The target here is a DUF2097 domain-containing protein from Methanosarcinales, an order of methane-producing archaea; "DUF" means a domain of unknown function. The sequence may be only one domain of the full protein.

Target sequence: MSERIDTEDATAIVKNYFNVVKGELKVGRIPLIDALDFNIISVETVDGLCVVKCEFRENVFSDKNLKYTIKLSMEKGDIIEVKRDDE

The binder is a 90-residue helical minibinder, and this is where it begins: HSKEKIEKIFDAIEKLVELAIETSDPEKKKRLIEILRKQMRELKKFVGGNDEIIKSIAELLEKALLTPDTEKREEILEKLRELMKEIANQ

Predicted structure:
Amino acid sequence: MSERIDTEDATAIVKNYFNVVKGELKVGRIPLIDALDFNIISVETVDGLCVVKCEFRENVFSDKNLKYTIKLSMEKGDIIEVKRDDE
Amino acid sequence: HSKEKIEKIFDAIEKLVELAIETSDPEKKKRLIEILRKQMRELKKFVGGNDEIIKSIAELLEKALLTPDTEKREEILEKLRELMKEIANQ
């Protein structure tokens, strides 16, 4: 666990978070989170927080994306908030 | 007339999902998934407004690809075939 994180660290933490949420499942050798086309929309730093916006498909065969905003502490990389956008 | 086009789309989906299951190469599997996505988009044009049917097909397709047990996977594929047949006959 990093004491301070940069934006690359933040995106890796977020991707791993969703990989775990999706049960670490695979389509053959392809991690499910990759088959869902996980994508970082933006990363912003504000007052010691890293705010990551990302998206991925609701289902492997859906064109509907779910979008999330995740807030992390830059100090320790702890996830503070996970919010689904447009809900 | 639209029934014939829907049946061709379902025939393509059935063949593509079986090929995607059988294919061990990750890059080829990704390409087959993209072709399946195109078929789902074409199907949506004919069943328009019924997102539940499209969602049901998408969920069965995903479940089939995530299920390594052959017997359980064949049960999922049979449900997919039954659903597609029901849709084609309406």

The site on the target is built mostly from loops. One stretch runs L25, K26, V27, G28, R29, I30 and leads into a helix carrying L32, A35 and L36, with D37 just after it. The other runs N59, V60, F61 and on to D63, with R57 on the strand before it. So there is a greasy patch (L25, V27, I30, L32, V60, F61) with charged residues around it: R29, D37, R57 and D63.

The starting binder covers this with helices 2 and 3. On helix 2, P26, K29, K30, I33, L36, R37 and R41 touch the target; on helix 3 it's A58, L61, E62, L65 and L66. F61 of the target sits in the middle, touched by residues from both helices.

Keep in mind that every structure and every outcome below comes from a structure prediction model, and nobody has measured any of it in an assay. Each design is made on the running best, which at first is the starting binder.

The first design carries three substitutions on helix 2: L36I, R37L and R41A. What this variant does to predicted binding, relative to the running best, is reduce it, by a lot. Before the change, the binder's R37 makes a salt bridge with the target's D37, hydrogen-bonds to the backbone of A35 and V60, and packs on R57 and F61. L37 keeps only greasy contact, with F61 and S62. R41 had a salt bridge with D63, and A41 has no lasting contact, though the binder's K44 picks up D63 instead. I36 still packs on F61. Losing the charged partner for D37 is a plausible reason, but three changes came together and none can be blamed alone. The running best stays the starting binder.

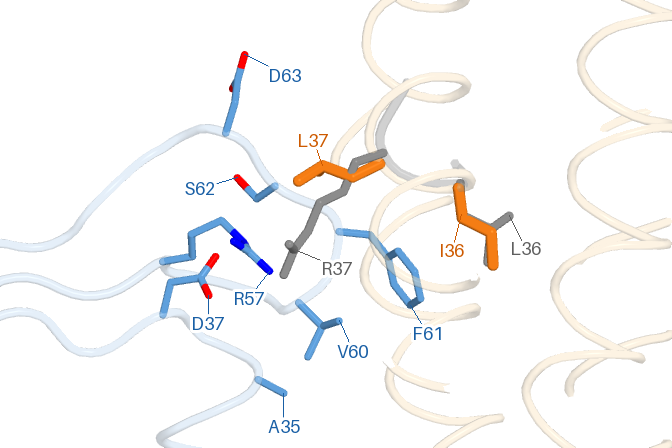
Close-up of R37L and L36I, with the old side chains in gray, the new ones in orange and the target's residues, including D37, R57, V60 and F61, in blue. These views use one predicted model apiece and draw its polar contacts as dashes; the description keeps to bonds found in a majority of the models.

Next is L36V alone, in the middle of helix 2. The binder bearing it performs like the running best, according to the model. L36 packs on the target's F61, and so does V36. The binder's A58 and E62 lose their packing on F61, with no visible cost. Valine is smaller but just as greasy, which probably suffices here. The substitution is not carried forward.

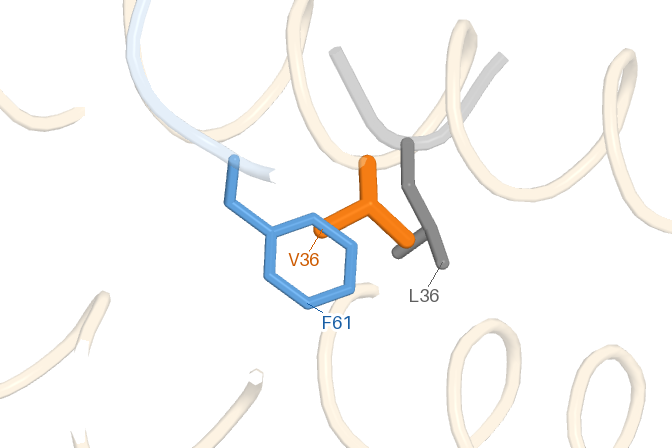
Close-up of L36V beside the target's F61.

Now P26D, near the start of helix 2. The model says it strengthens the interface with the target. P26 packs on the target's R29 and I30, and D26 packs on the same two residues, so the contacts barely change. What does change is charge: an acid now sits beside the positively charged R29, and that attraction is a reasonable guess at the cause. P26D is kept, and the starting binder plus P26D becomes the running best.

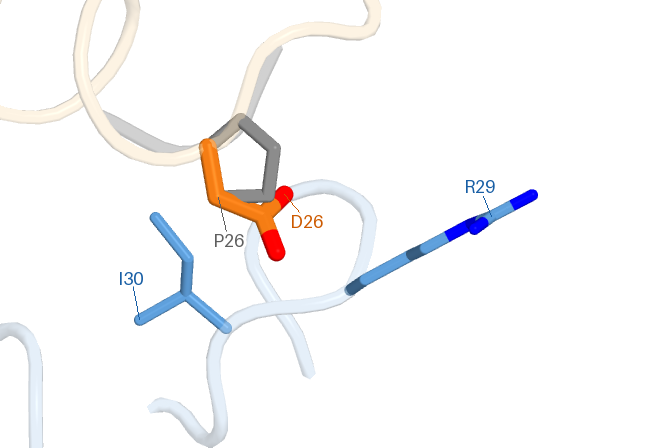
Close-up of P26D beside the target's R29 and I30.

The next design combines K30H and R37K on helix 2 with L61E on helix 3. This variant binds the target much worse, probably, going by the prediction. H30 actually gains something, a hydrogen bond to the backbone of V27 plus packing there, while keeping I30. K37 still packs on R57, V60 and F61 but loses R37's salt bridge with D37 and its hydrogen bonds to the backbone of A35 and V60. E61 still touches F61, as L61 did, but an acid is a poor match for a greasy aromatic surface. Either of those last two could matter, and the design can't separate them. The running best is unchanged.

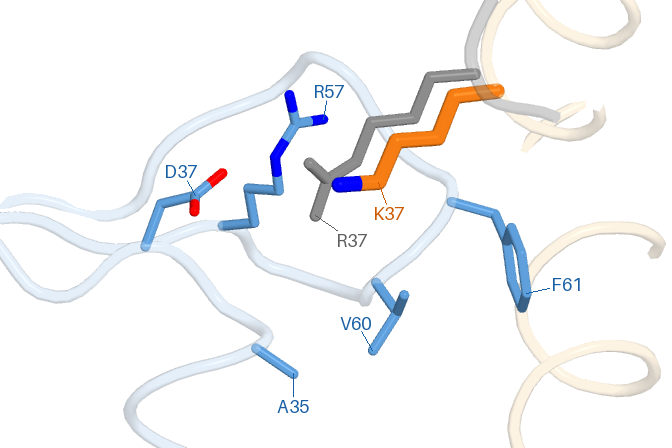
Close-up of R37K, with the target's A35, D37, R57, V60 and F61.

A58F comes next, at the start of the helix 3 contact stretch. If the binder takes on this substitution, its engagement with the target will likely be impaired. A58 offers the target little more than a hydrogen bond from its own backbone to N59. F58 keeps that bond and adds packing on N59, F61 and S62, while the binder's R41 loses its packing on D63. So there are more contacts at position 58 and a poorer prediction. The likely reason is size: a large ring where only a methyl group sat may crowd a close approach. It is not carried forward.

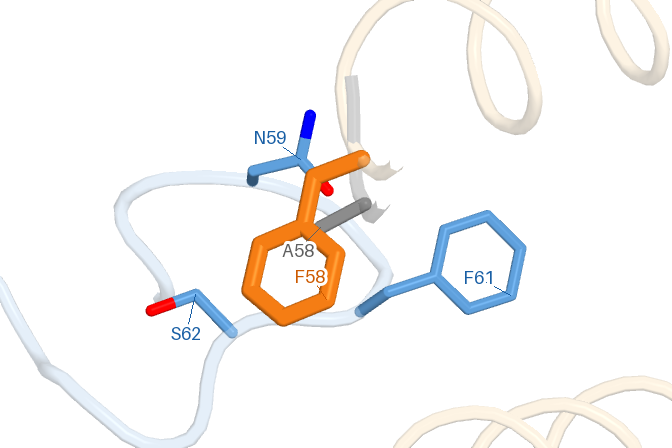
Close-up of A58F, with the target's N59, F61 and S62.

Another triple follows: I33V and R37Y on helix 2, E59M on helix 3. It would seem that this set leaves predicted affinity for the target far lower. In the running best, I33 packs on F61, R37 makes its salt bridge and hydrogen bonds, and E59 has only slight contact with N59. For the variant, the model settles on no dependable placement against the target, so there are no new contacts to compare. Tyrosine cannot replace arginine's positive charge opposite D37, which may contribute, but the three substitutions aren't separated. The running best stands.

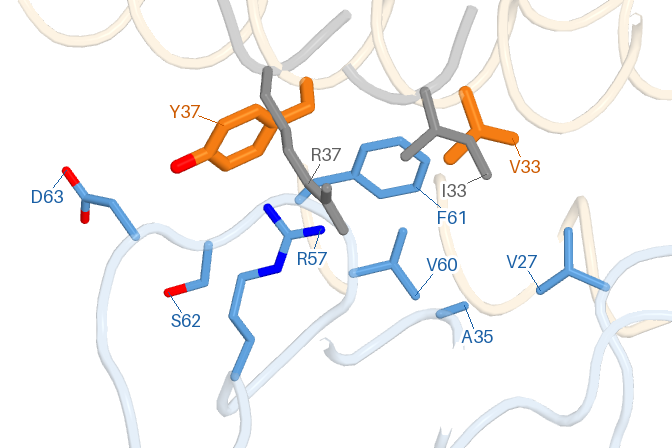
Close-up of R37Y and I33V, with target residues including V27, R57, V60 and F61.

The next design has A58M and E59D on helix 3 and E74R on helix 4. What it does to binding, relative to the running best, is reduce it, the model predicts. M58 keeps the backbone hydrogen bond to N59 and adds packing on F61 and S62, and again R41 loses its packing on D63. D59 now hydrogen-bonds to N59, where E59 had hardly any contact. Position 74 has no lasting contact with the target before or after. The bulk at 58 is a fair suspect, given A58F, but this design doesn't prove it. Nothing is carried forward.

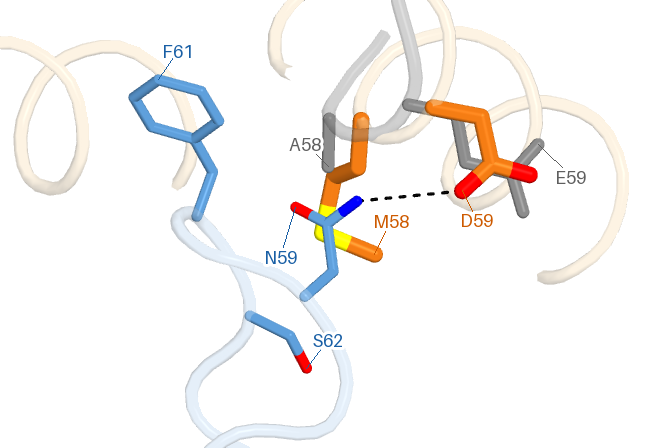
Close-up of A58M and E59D, with the target's N59, F61 and S62.

T70P is a single substitution on helix 4. The binder bearing it performs like the running best, by the model's estimate. Neither T70 nor P70 has any lasting contact with the target, so the interface has nothing to lose directly. Proline is usually unwelcome inside a helix, but no penalty shows up here. The running best remains as it was.

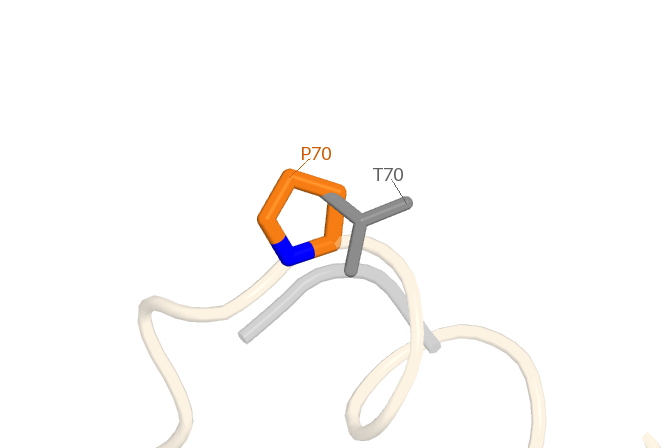
Close-up of T70P, where no target residue is close enough to be drawn.

Then comes R37E on helix 2 with E59W and L61D on helix 3. The model says this combination weakens the interface with the target severely. R37 held D37 by a salt bridge, L61 packed on F61, and E59 did little. The variant has no reliable predicted placement, so its contacts can't be read. R37E puts an acid where D37 had a basic partner, and like charges repel; L61D also puts a charge against F61. Both are sensible suspects, neither isolated. The running best is kept.

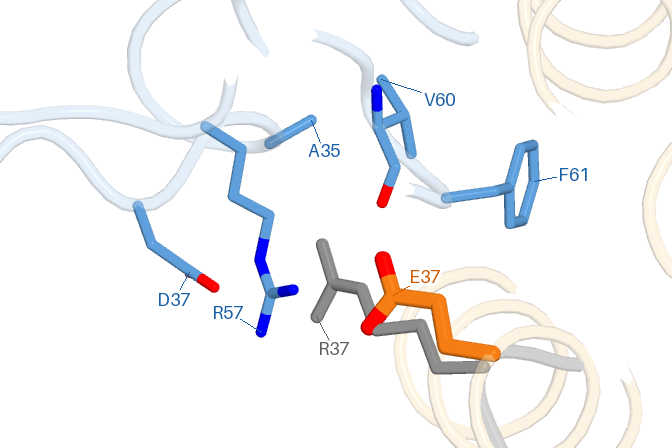
Close-up of R37E, with the variant laid onto the earlier design's pose, and the target's A35, D37, R57, V60 and F61.

L65P sits in the middle of helix 3, in the contact surface itself. This variant binds the target far worse, probably, in the model's view. L65 packs on V27 and F61, and with P65 the model finds no trustworthy placement. Proline tends to break or bend helices, and here the helix carries much of the interface, which likely explains the result. It is dropped.

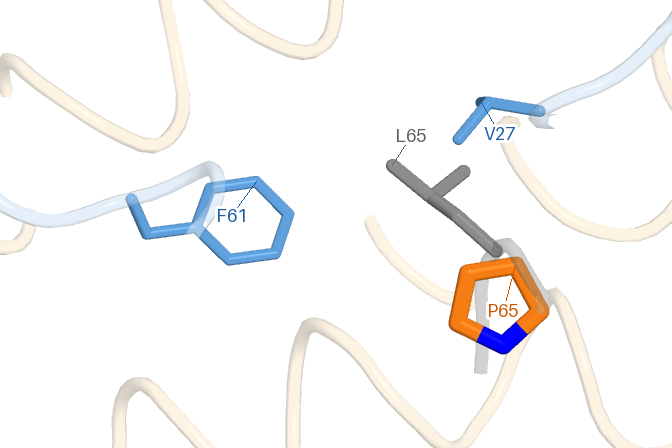
Close-up of L65P, with the target's V27 and F61.

Next is E62Q, also on helix 3. If the binder takes on this substitution, its engagement with the target will likely be preserved. E62 hydrogen-bonds to N59 and to the backbone of V60, and packs on N59, V60 and F61. Q62 does every one of those things. Glutamine has nearly the same shape without the charge, so the negative charge itself seems to matter little. The running best doesn't change.

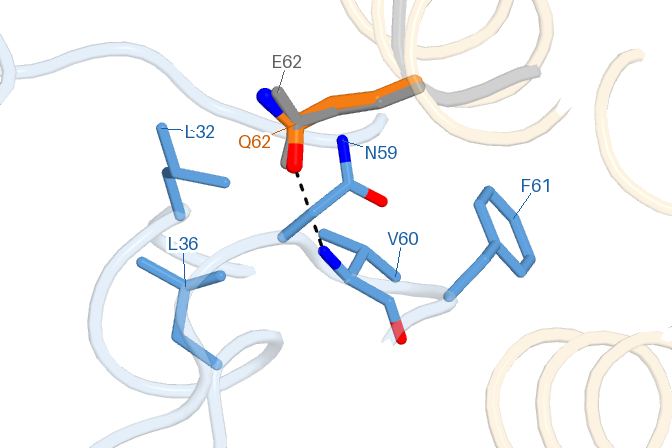
Close-up of E62Q, with target residues including N59, V60 and F61.

L66F goes in one turn further along helix 3. It would seem that it leaves predicted affinity for the target much lower. That looks odd from the contacts: L66 packs on L25, K26, V27 and L32, and F66 keeps all four and adds A35 and V60. Elsewhere, D26 gains a hydrogen bond to the backbone of R29, while R41 loses its packing on D63. The best guess is that the bigger ring strains the fit, but the contacts alone don't show it. The substitution is not kept.

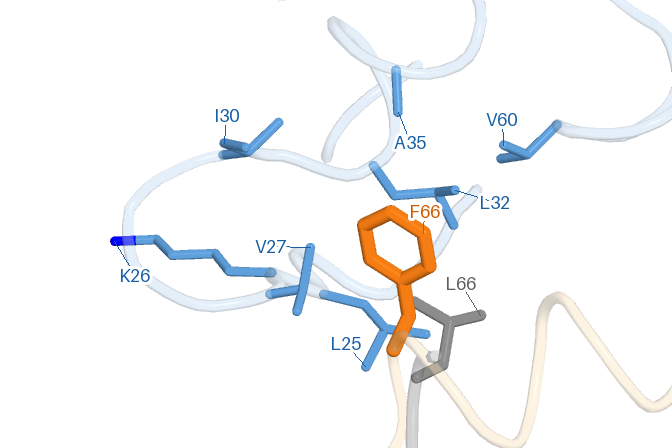
Close-up of L66F, with target residues including L25, V27, L32, A35 and V60.

R41S is at the far end of the helix 2 contacts. What it does to predicted binding, relative to the running best, is essentially nothing. R41 has a salt bridge with D63 but also sits close to the like-charged R57. S41 has no lasting contact, and the binder's K44 forms a salt bridge with D63 in its place. That stand-in probably covers the loss. The running best carries on with R41.

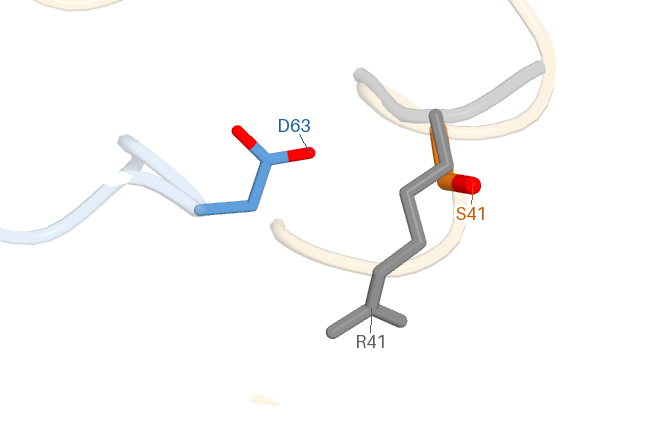
Close-up of R41S beside the target's D63.

E62K returns to position 62. The binder bearing it underperforms the running best by a wide margin, in the prediction. The hydrogen bonds and packing that E62 makes on N59, V60 and F61 have no counterpart to compare, since the model gives K62 no dependable placement. Q62 was tolerated, so losing the negative charge isn't enough to explain this; lysine's added positive charge or its longer shape may be. E62 stays.

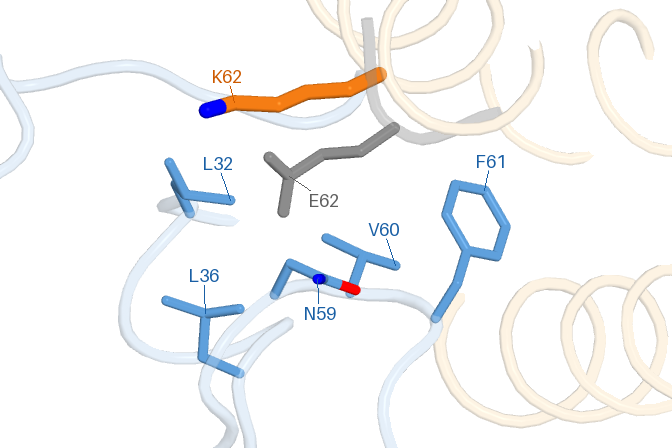
Close-up of E62K, with target residues including N59, V60 and F61.

A58W tries the largest side chain at position 58. The model says it weakens the interface with the target, and heavily. W58 packs on F61 and S62, but the backbone hydrogen bond to N59 is gone, as are R41's packing on D63 and E62's on F61. As with phenylalanine, too much bulk is the natural reading. A58 remains in the running best.

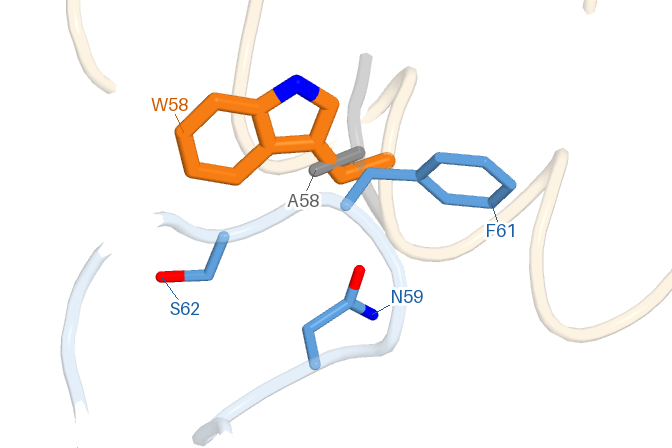
Close-up of A58W, with the target's N59, F61 and S62.

Now three substitutions on helix 3 together: E59D, L65V and L66T. This variant binds the target better, probably, on the model's evidence. D59 hydrogen-bonds to N59, where E59 made only slight contact. V65 packs on V27 and F61, just as L65 did. T66 keeps only L25 of the four residues L66 touched. The gain therefore comes with less packing at 66, and the new hydrogen bond may be part of it, but the three aren't separated. All three are carried forward, joining P26D in the new running best.

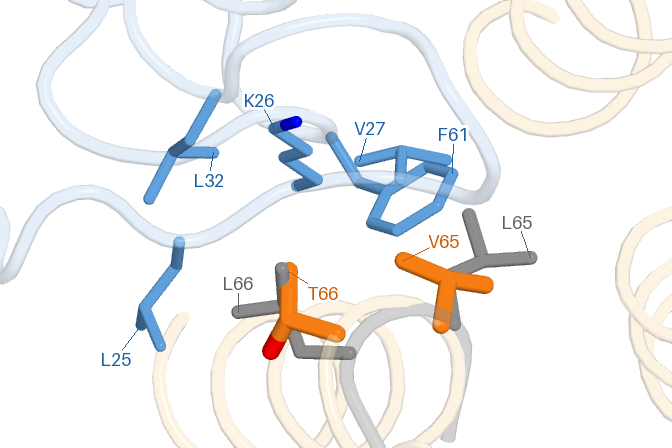
Close-up of L66T and L65V, with the target's L25, K26, V27, L32 and F61.

R37H tests position 37 alone. If the binder takes on this substitution, its engagement with the target will likely be impaired. H37 hydrogen-bonds to R57 and D63 and still packs on R57 and F61, but R37's salt bridge with D37 and its hydrogen bonds to the backbone of A35 and V60 disappear. S24's backbone hydrogen bond to R29 is lost too. Histidine is shorter and at most weakly charged at neutral pH, so it is probably a poor substitute opposite D37. R37 stays.

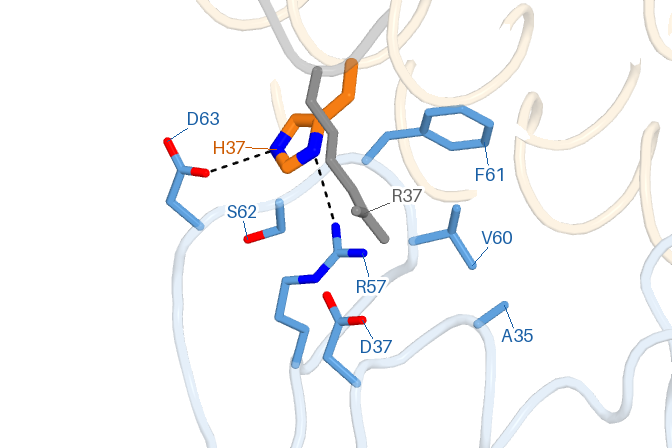
Close-up of R37H, with target residues including D37, R57, F61 and D63.

The last design combines K8R on helix 1, R31E on helix 2 and A58F again. It would seem that this leaves predicted affinity for the target lower. Positions 8 and 31 have no lasting contact before or after. F58 keeps the backbone hydrogen bond to N59 and packs on N59, F61 and S62, while D59 loses its hydrogen bond to N59 and E62 its packing on F61. Crowding at 58 fits again, though the other two substitutions can't be ruled out. The running best is unchanged.

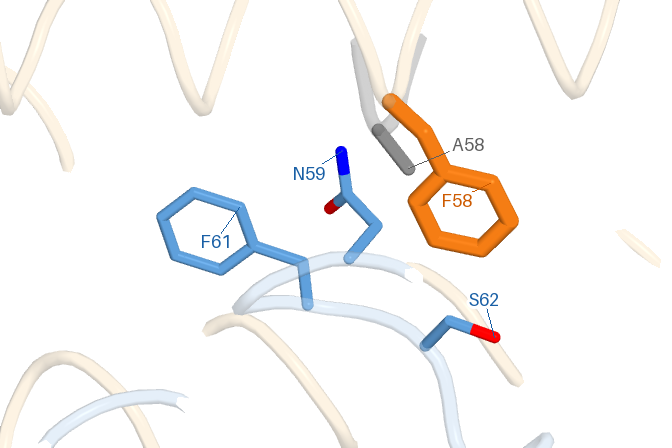
Close-up of A58F, with the target's N59, F61 and S62.

That makes the overall best the starting binder with P26D, E59D, L65V and L66T, and it is predicted to bind better than the start: HSKEKIEKIFDAIEKLVELAIETSDDEKKKRLIEILRKQMRELKKFVGGNDEIIKSIADLLEKAVTTPDTEKREEILEKLRELMKEIANQ

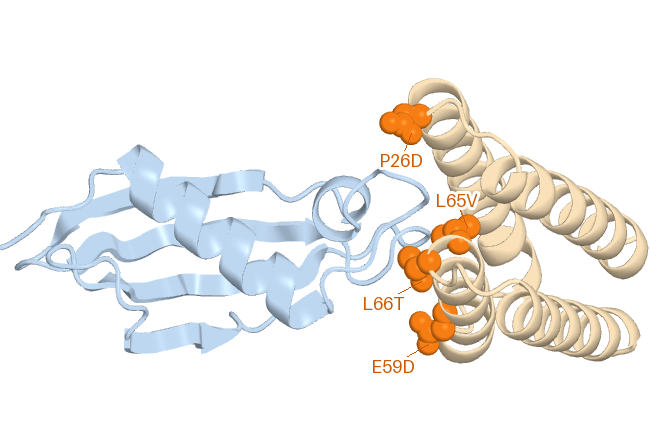
The whole final complex, with the target in pale blue, the binder in pale orange and the side chains that differ from the start as orange spheres.

So what does this target want, as far as the predictions go? They favor an arginine at 37, which in the final model bridges D37 and reaches the backbone of A35 and V60. Histidine there is predicted to be worse on its own, and leucine, lysine, tyrosine and glutamate all appear only in combinations that do badly.

Around F61, they favor modest greasy side chains. Leucine or valine serves at 36 and 65, though valine at 65 was only tried alongside other changes. Keep I33 and L61; acids at 61 appear only in poor combinations. Proline at 65 is one to avoid.

Keep position 58 small. Phenylalanine and tryptophan are each predicted to hurt on their own, and methionine does no better in company. Position 66 also seems to dislike bulk: phenylalanine hurts, while threonine sits in the improved set.

Near N59 and V60, glutamate or glutamine works at 62, and lysine doesn't. Aspartate at 59 can reach N59, but its own contribution isn't isolated. An acid at 26, beside R29, is the clearest single gain. Position 41 is flexible, at least while K44 can reach D63.

The broader lesson is that more contact isn't automatically better here. The predictions favor matched charges at the rim, a close-fitting greasy middle, and no oversized side chains forced in on helix 3.